# Side-chain preferences of a minibinder against UDP-N-acetylglucosamine kinase

A phenylalanine projects from one helix of the target, bacterial UDP-N-acetylglucosamine kinase, into a site that also holds aliphatic side chains, polar loops and several arginines. The binder facing it is a 65-residue protein with three helices. Every statement about binding here rests on computed structures and computed outcomes, not on experimental measurement.

Target sequence: MPQLYLLGGPNGAGKTTSAYALLRSELSAIEFVNADIIAARLNPAHPESVAFRAGRMMLERLEQLILYGSDFIFESTLASRSFARLLLRCRERAYFVNLLYFWLDSPELAVSRVANRVRSGGHFVAPEDVRRRYDRSIANLRELYIPLADSWRVYDNSCETARKLAEGNRTDSITIYDQQGWQSLTGAEDV

Starting binder sequence: MNGKVSEAFDLIMETEDIGEEAYEKGKISEEELKEVKERIERISGLPFDIAVRRLKEFANELLSL

A model of the two together, with the target as the first chain:
């Protein structure tokens, strides 16, 4: 059964680093499809000069992998609804969809994490964009991406060590490890 | 792993979402949605820093509908 690993979470969540720390041996054998990697391969000196070509090549690579039934890893803030169509195509090809979501307990923490990354030479994202994506990502996680996943795990990455907050799958009930964090994420008191 | 290129691509996807939401809410027609997608493609042909700035401006324009 072909495997998709979707790594989600707001800007600054450390989602790729944390995912590999948690599932190193499992993920290290799987192709990571990422537009920055493609751009750096096309033009190592000036990857931004080929940014939009790299994005198109990423989409083409995803379609090839789905066609061949190959395992892959894809990363997104999930602030976009467009990846739901990708997941639906994966389902049509009998993929098992694994969702790993790395949550931060406030949009202000996300802004702070991005600011620290910029001070270390990372890419700048404006605070208003970080906050907007934070809110959209959580809403989409709840309403769109969890329902499309075969297995999902949400980690609280607000501290130094990622802590599992909740998990579930299509056939089993939700397991909640941090009730207060889960209520904050879902906005629900009694579910 | 969210570098410059992935962030620019996320901005394209976000701008398309805003256009599609505007269409779903009846704020723009199907023809206007096609024009939104064509404009995103044209902006993506500009030098990187200009393209990123123009995409943000266009997304805000669409949000103001």
């Amino acid at each position: 059964m072909p495997q998709l690993y979707l790594l989600g979470g707001p800007n600054g969540a450390g989602k790729t680093t944390s995912a590999y720390a948690l599932l190193r041996s499992e993920l290290s054998a799987i192709e990571f499809v990422n537009a920055d990697i493609i751009a750096a391969r096309l033009n190592p000196a000036h990857p931004e000069s080929v940014a939009f070509r790299a994005g198109r090549m990423m989409l083409e690579r995803l379609e090839q992998l789905i066609l061949y039934g190959s395992d892959f890893i894809f990363e997104s803030t999930l602030a976009s609804r467009s990846f739901a169509r990708l997941l639906l195509r994966c389902r049509e090809r009998a993929y098992f969809v694994n969702l790993l979501y790395f949550w931060l307990d406030s949009p202000e923490l996300a802004v702070s994490r991005v600011a620290n990354r910029v001070r270390s030479g990372g890419h700048f994202v404006a605070p208003e964009d970080v906050r907007r994506r934070y809110d959209r990502s959580i809403a989409n996680l709840r309403e769109l991406y969890i329902p499309l996943a075969d297995s999902w795990r949400v980690y609280d990455n607000s501290c130094e060590t990622a802590r599992k907050l909740a998990e579930g799958n299509r056939t089993d009930s939700i397991t909640i490890y941090d009730q207060q964090g889960w209520q904050s994420l879902t906005g629900a008191e009694d579910v | 792993m969210n570098g410059k290129v992935s962030e620019a691509f996320d901005l394209i996807m976000e701008t398309e979402d805003i256009g599609e939401e505007a269409y779903e809410k009846g704020k723009i027609s199907e023809e206007e949605l096609k024009e939104v997608k064509e404009r995103i493609e044209r902006i993506s042909g500009l030098p990187f820093d200009i393209a990123v700035r123009r995409l943000k401006e266009f997304a805000n324009e669409l949000l103001s509908l």

Each mutant is made from, and compared with, the working design, meaning the best variant up to that point. All substitutions are in the binder.

## 1. Positions 3 and 48

The first mutant combines G to K at position 3 with F to K at position 48. G3, in the opening loop, makes a backbone hydrogen bond to target D36, while F48, on helix 3, rests against target E48 and A51. Predicted affinity falls, and the starting design stays. The mutant cannot be placed reliably on the target, so its contacts offer no explanation.

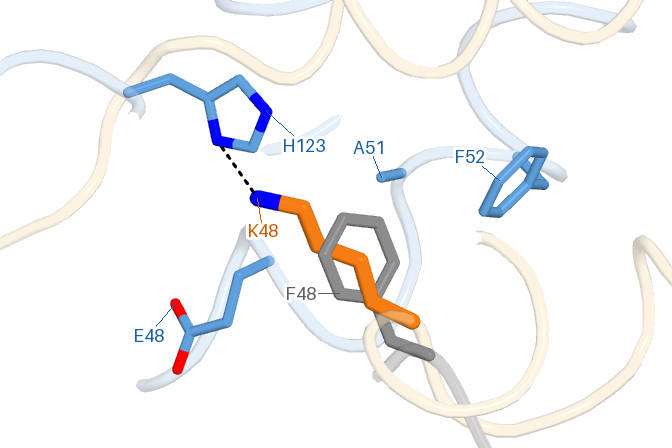
F to K at position 48, with the old side chain in gray, the new one in orange and target E48, A51, F52 and H123 in blue. In every panel, a dashed line is a polar contact in that particular model; the description keeps to bonds found in a majority of the models.

## 2. Position 10

D to Q at position 10 replaces a helix 1 residue that only grazes target T77. Computed binding is about the same, and D10 is retained. The glutamine reaches target R133, but binder E7 loses its hydrogen bond to target N11, so gain and loss may cancel.

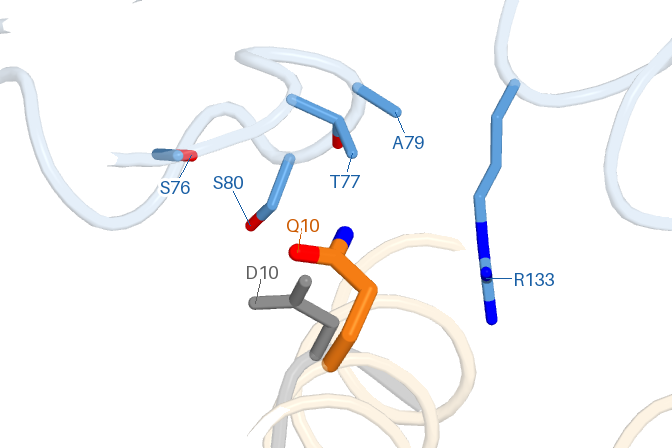
D to Q at position 10, near target S76, T77 and R133.

## 3. Position 13

M to L at position 13 alters a helix 1 side chain lying against target F83. Computed binding goes up, and L13 enters the working design. Leucine touches target S82 as well as F83. Its compact, less flexible shape probably suits this spot, enough to outweigh contacts lost elsewhere.

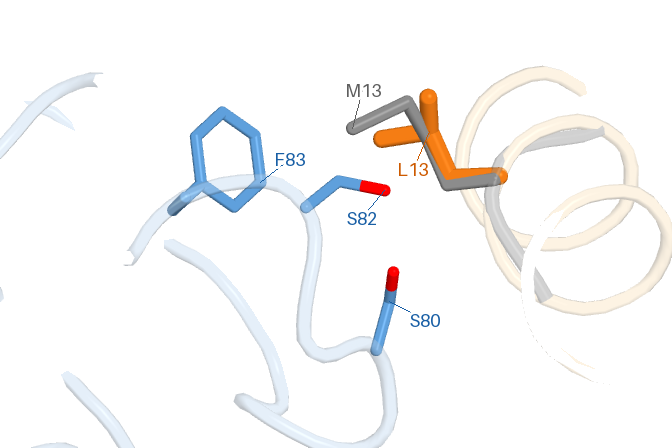
M to L at position 13, beside target S80, S82 and F83.

## 4. Positions 4 and 9

Helix 1 takes K to A at position 4 and F to L at position 9. K4 touches target H123 and makes a backbone hydrogen bond to D36; F9 covers target G55 and L59. The pair is predicted to be advantageous, and both are carried forward.

In a shifted pose, A4 meets target E48 and H123, L9 adds target M58, and binder N2 forms a backbone hydrogen bond with H123. The new seating may account for the gain, but neither substitution can be credited alone.

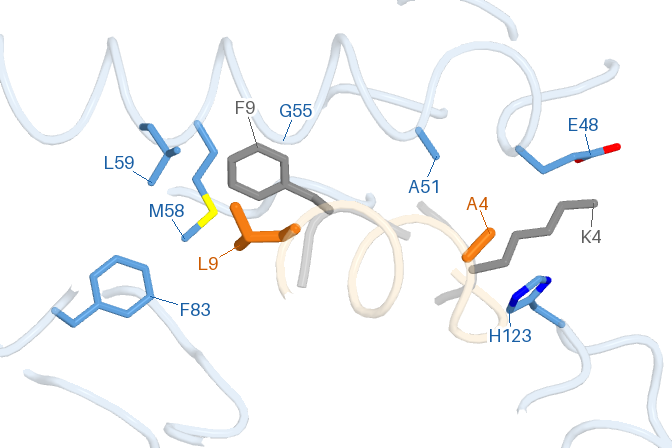
K to A at position 4 and F to L at position 9, with target E48, G55, M58, L59 and H123.

## 5. Positions 4, 9 and 13

This mutant carries A to L at position 4, L to R at position 9 and L to I at position 13. On the target, the outgoing residues contact E48 and H123, the G55, M58 and L59 patch, and S80 and F83, respectively. Computed binding goes down, so none is kept. L4 and I13 preserve those partners, and R9 forms a salt bridge with target E75. Placing a charge against a nonpolar patch may cost more than that bridge returns.

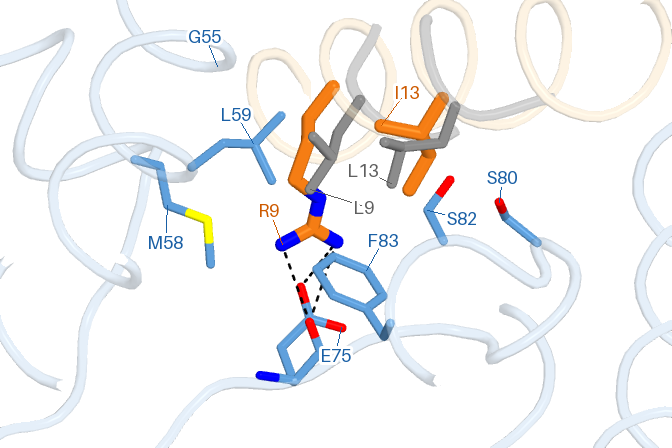
L to R at position 9 and L to I at position 13, with target M58, L59, E75 and F83.

## 6. Position 4

A to G at position 4 removes the methyl group beside target E48 and H123. The substitution is predicted to be damaging, and alanine stays. Glycine only brushes the target, and binder N2 loses its hold on target G122 and H123. The methyl probably supplies contact while also steadying the start of the helix.

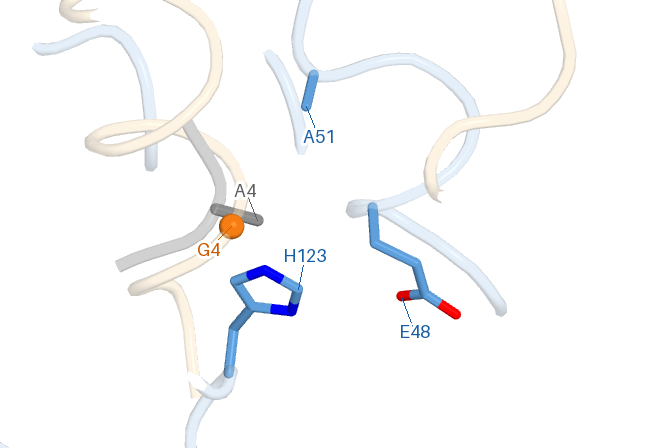
A to G at position 4, near target E48, A51 and H123.

## 7. Positions 6, 9 and 13

Here S to M at position 6 joins L to V at position 9 and L to Y at position 13. S6 skims target N11 and T77, L9 covers target G55, M58 and L59, and L13 meets target S80 and F83. Predicted affinity falls sharply, leaving the working design unchanged.

M6 lies along target N34 to D36 and M58, V9 hardly reaches its patch, and Y13 contacts target L59, S82 and F83. Valine may be too short and tyrosine too bulky, though this mutant cannot separate their effects.

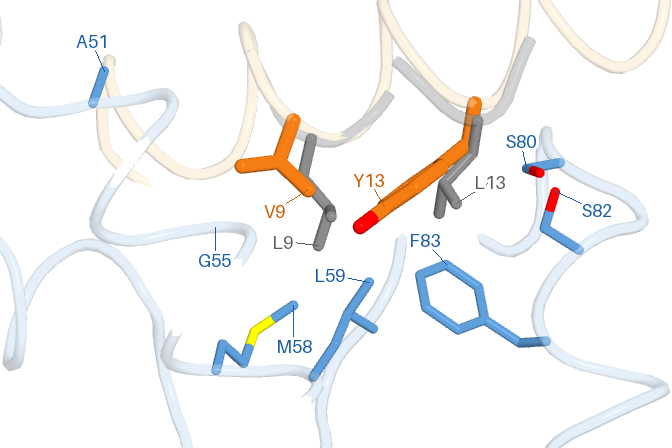
L to V at position 9 and L to Y at position 13, with target G55, M58, L59 and F83.

## 8. Position 55

L to V at position 55 shortens a helix 3 residue that leans on target F52. The change is predicted to be tolerated, without a clear gain, so leucine remains. Valine still reaches F52 and binder L11 joins it there, which probably keeps the ring covered.

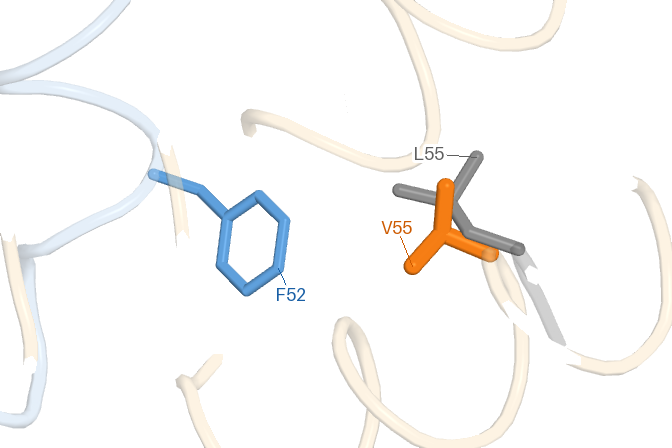
L to V at position 55, beside target F52.

## 9. Position 56

K to Q at position 56 neutralizes a helix 3 lysine that forms a salt bridge with target D129. Predicted affinity holds roughly level, and the substitution is not adopted. The pose shifts and glutamine hydrogen bonds to D129, suggesting that a positive charge is dispensable here.

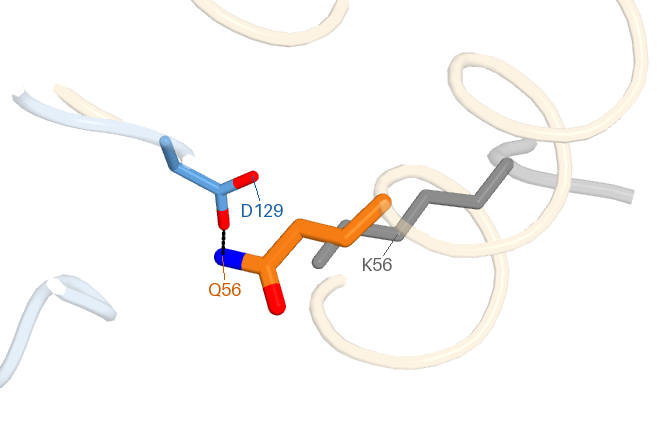
K to Q at position 56, beside target D129.

## 10. Positions 7 and 9

E to D at position 7 is paired with L to F at position 9. On helix 1, E7 touches target H123 and sits near the like-charged D129, while L9 contacts target G55, M58 and L59. Computed binding goes down, and both are set aside.

D7 forms a salt bridge with target R133, but the binder moves, F9 misses target M58, and binder N2 leaves target G122 and H123. These losses may outweigh the better charge pairing.

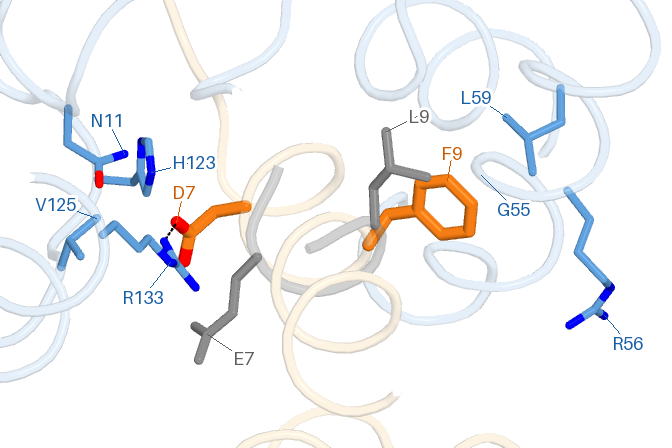
E to D at position 7 and L to F at position 9, with target G55, L59, V125 and R133.

## 11. Position 55

L to A at position 55 reduces the leucine against target F52 to a methyl side chain. A large fall in predicted affinity follows, and L55 stays. Alanine makes no lasting contact with the target. Since valine is tolerated, the position seems to need a nonpolar group long enough to reach the ring.

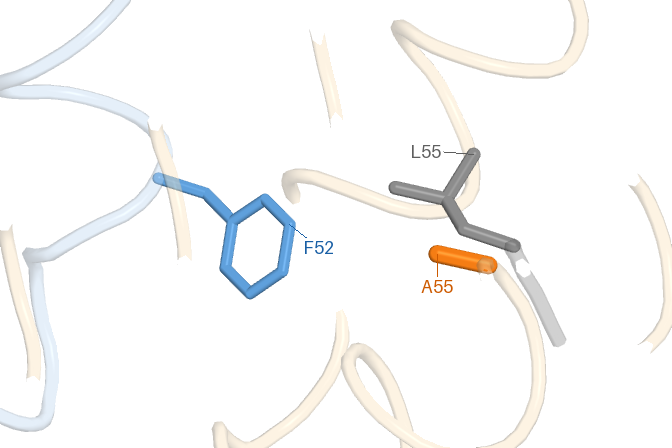
L to A at position 55, with target F52.

## 12. Positions 2, 8 and 17

The substitutions are N to I at position 2, A to G at position 8 and D to L at position 17. The loop residue N2 contacts target G122 and H123. On helix 1, A8 touches target A51 and F52, and D17 hydrogen bonds to target S80, S82 and the backbone of R81 and S82. The combination is predicted to be severely damaging and is dropped.

I2 and G8 make only faint contact, and L17 merely rests on target R81. Leucine cannot accept side-chain hydrogen bonds as aspartate does, a plausible cause, though all three changes may contribute.

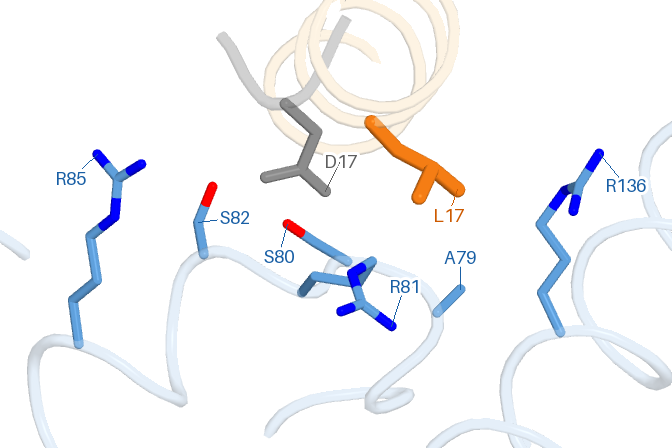
D to L at position 17, near target S80, R81, S82 and R136.

## 13. Position 44

S to I at position 44 replaces a small polar residue on helix 2 that touches target F52. Predicted affinity rises, and I44 joins the working design. Isoleucine keeps that partner, and binder L11 also comes against it. A larger hydrocarbon surface probably shields the aromatic ring better than a hydroxyl does.

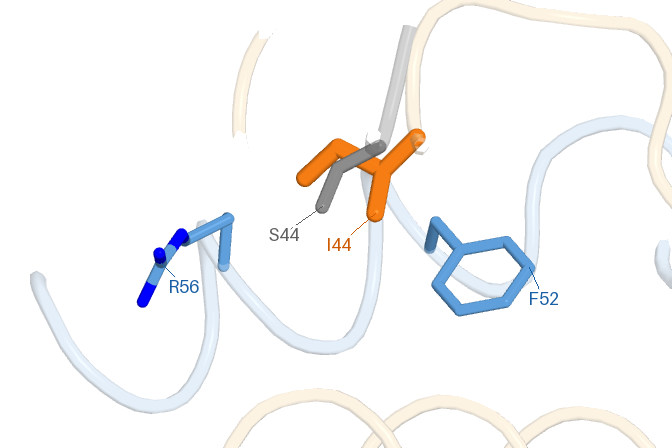
S to I at position 44, with target F52 and R56.

## 14. Position 5

V to W at position 5 enlarges a helix 1 residue in contact with target A35 and A51. Computed binding goes down, so valine is retained. Tryptophan spreads over target D36, A39, P47, E48, A51 and H123, while binder N2 and A4 lose contacts. The bulky ring appears to gain its surface at its neighbors' expense.

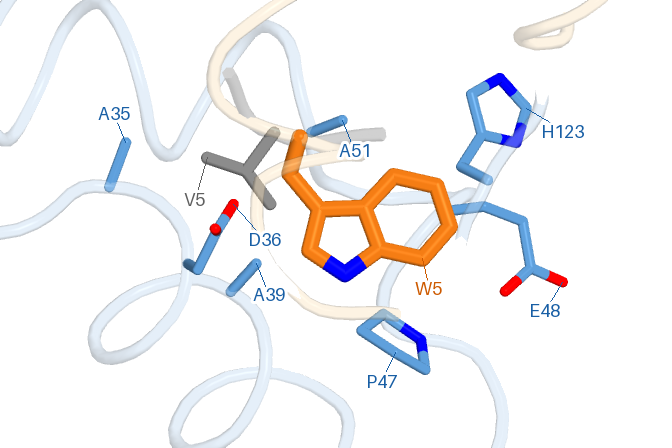
V to W at position 5, among target D36, A39, P47, E48, A51 and H123.

## 15. Position 13

L to Y at position 13, now made alone, replaces the leucine beside target S80 and F83. Predicted affinity falls steeply, and leucine stays. Tyrosine touches target S82 and F83, but the binder's distant N2 loses contacts, as does its A8. The larger ring may disturb how helix 1 sits, which could also explain part of the result for mutant 7.

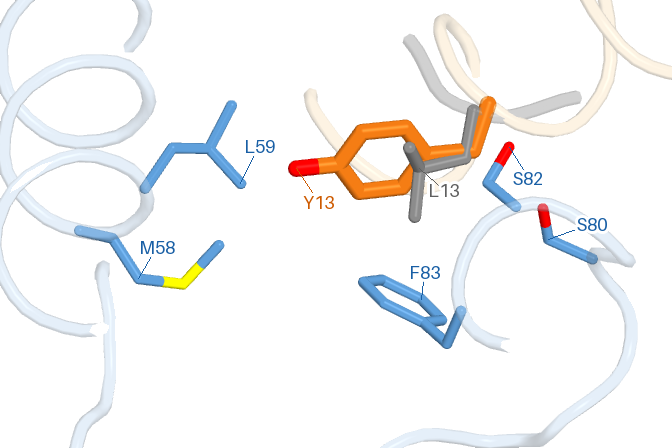
L to Y at position 13, with target S80, S82 and F83.

## 16. Positions 9, 12 and 56

This mutant brings together L to F at position 9, I to M at position 12 and K to D at position 56. L9 covers target G55, M58 and L59, its helix 1 neighbor I12 touches target F52 and R56, and K56 pairs with target D129. Computed binding goes up, and all three are kept.

The pose shifts, with F9 spanning target G55, R56, M58 and L59 and M12 resting on target F52. Binder D56 forms salt bridges with target R132 and R133, which may outweigh its closeness to the acidic D129. No substitution is isolated, and the contrast with mutant 10 suggests that the accompanying changes matter when position 9 is phenylalanine.

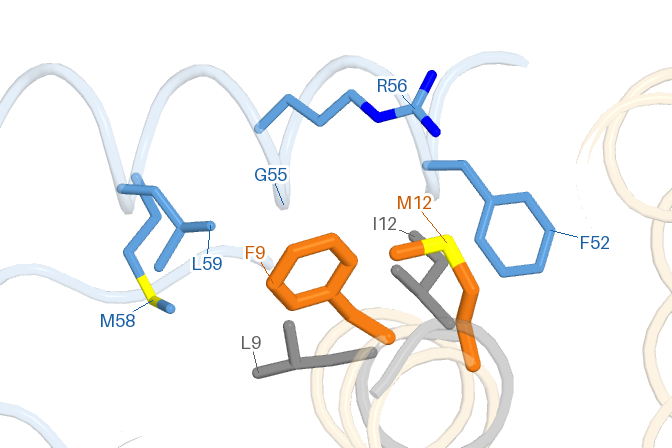
L to F at position 9 and I to M at position 12, with target F52, G55, R56, M58 and L59.

## 17. Position 24

E to D at position 24 shortens a helix 1 residue that forms a salt bridge with target R81. Computed binding is essentially unchanged, and E24 remains. Aspartate makes the same bridge, so side-chain length seems to matter little here.

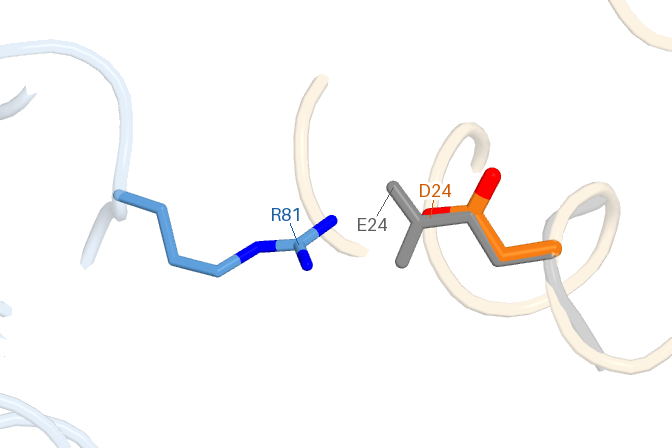
E to D at position 24, beside target R81.

## The resulting design

The best design overall is mutant 16, whose predicted affinity is far above that of the start and whose interface is modelled with confidence. It differs from the starting binder in carrying A4, M12, L13, I44 and D56.

Final binder sequence: MNGAVSEAFDLMLETEDIGEEAYEKGKISEEELKEVKERIERIIGLPFDIAVRRLDEFANELLSL

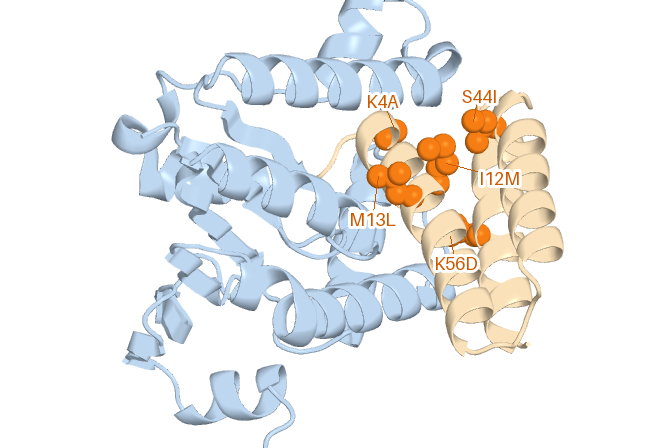
The final complex, with the target in pale blue, the binder in pale orange and side chains that differ from the start as orange spheres.

## What the target asks of a binder

The predictions favor a nonpolar enclosure for target F52, built from binder positions 8, 12, 44, 51 and 55, with isoleucine preferred to serine at 44 and leucine or valine at 55. Along helix 1 they favor alanine over glycine at 4, valine over tryptophan at 5, and leucine at 13 against target F83. Leucine or phenylalanine at 9 covers target G55, M58 and L59, although the evidence there comes only from combined substitutions.

The polar part of the favored interface is largely acidic. Binder E14, D17, E21, E24 and D56 face target R81, R132, R133 and R136, while binder positions 4 to 6 hydrogen bond to target D36.

The predictions argue most strongly against tyrosine at 13 and alanine at 55. With less certainty, they disfavor arginine or valine at 9 and leucine at 17. Extra contacts alone do not ensure higher predicted affinity: the favored side chains appear to reach their partners without unseating the rest of the binder.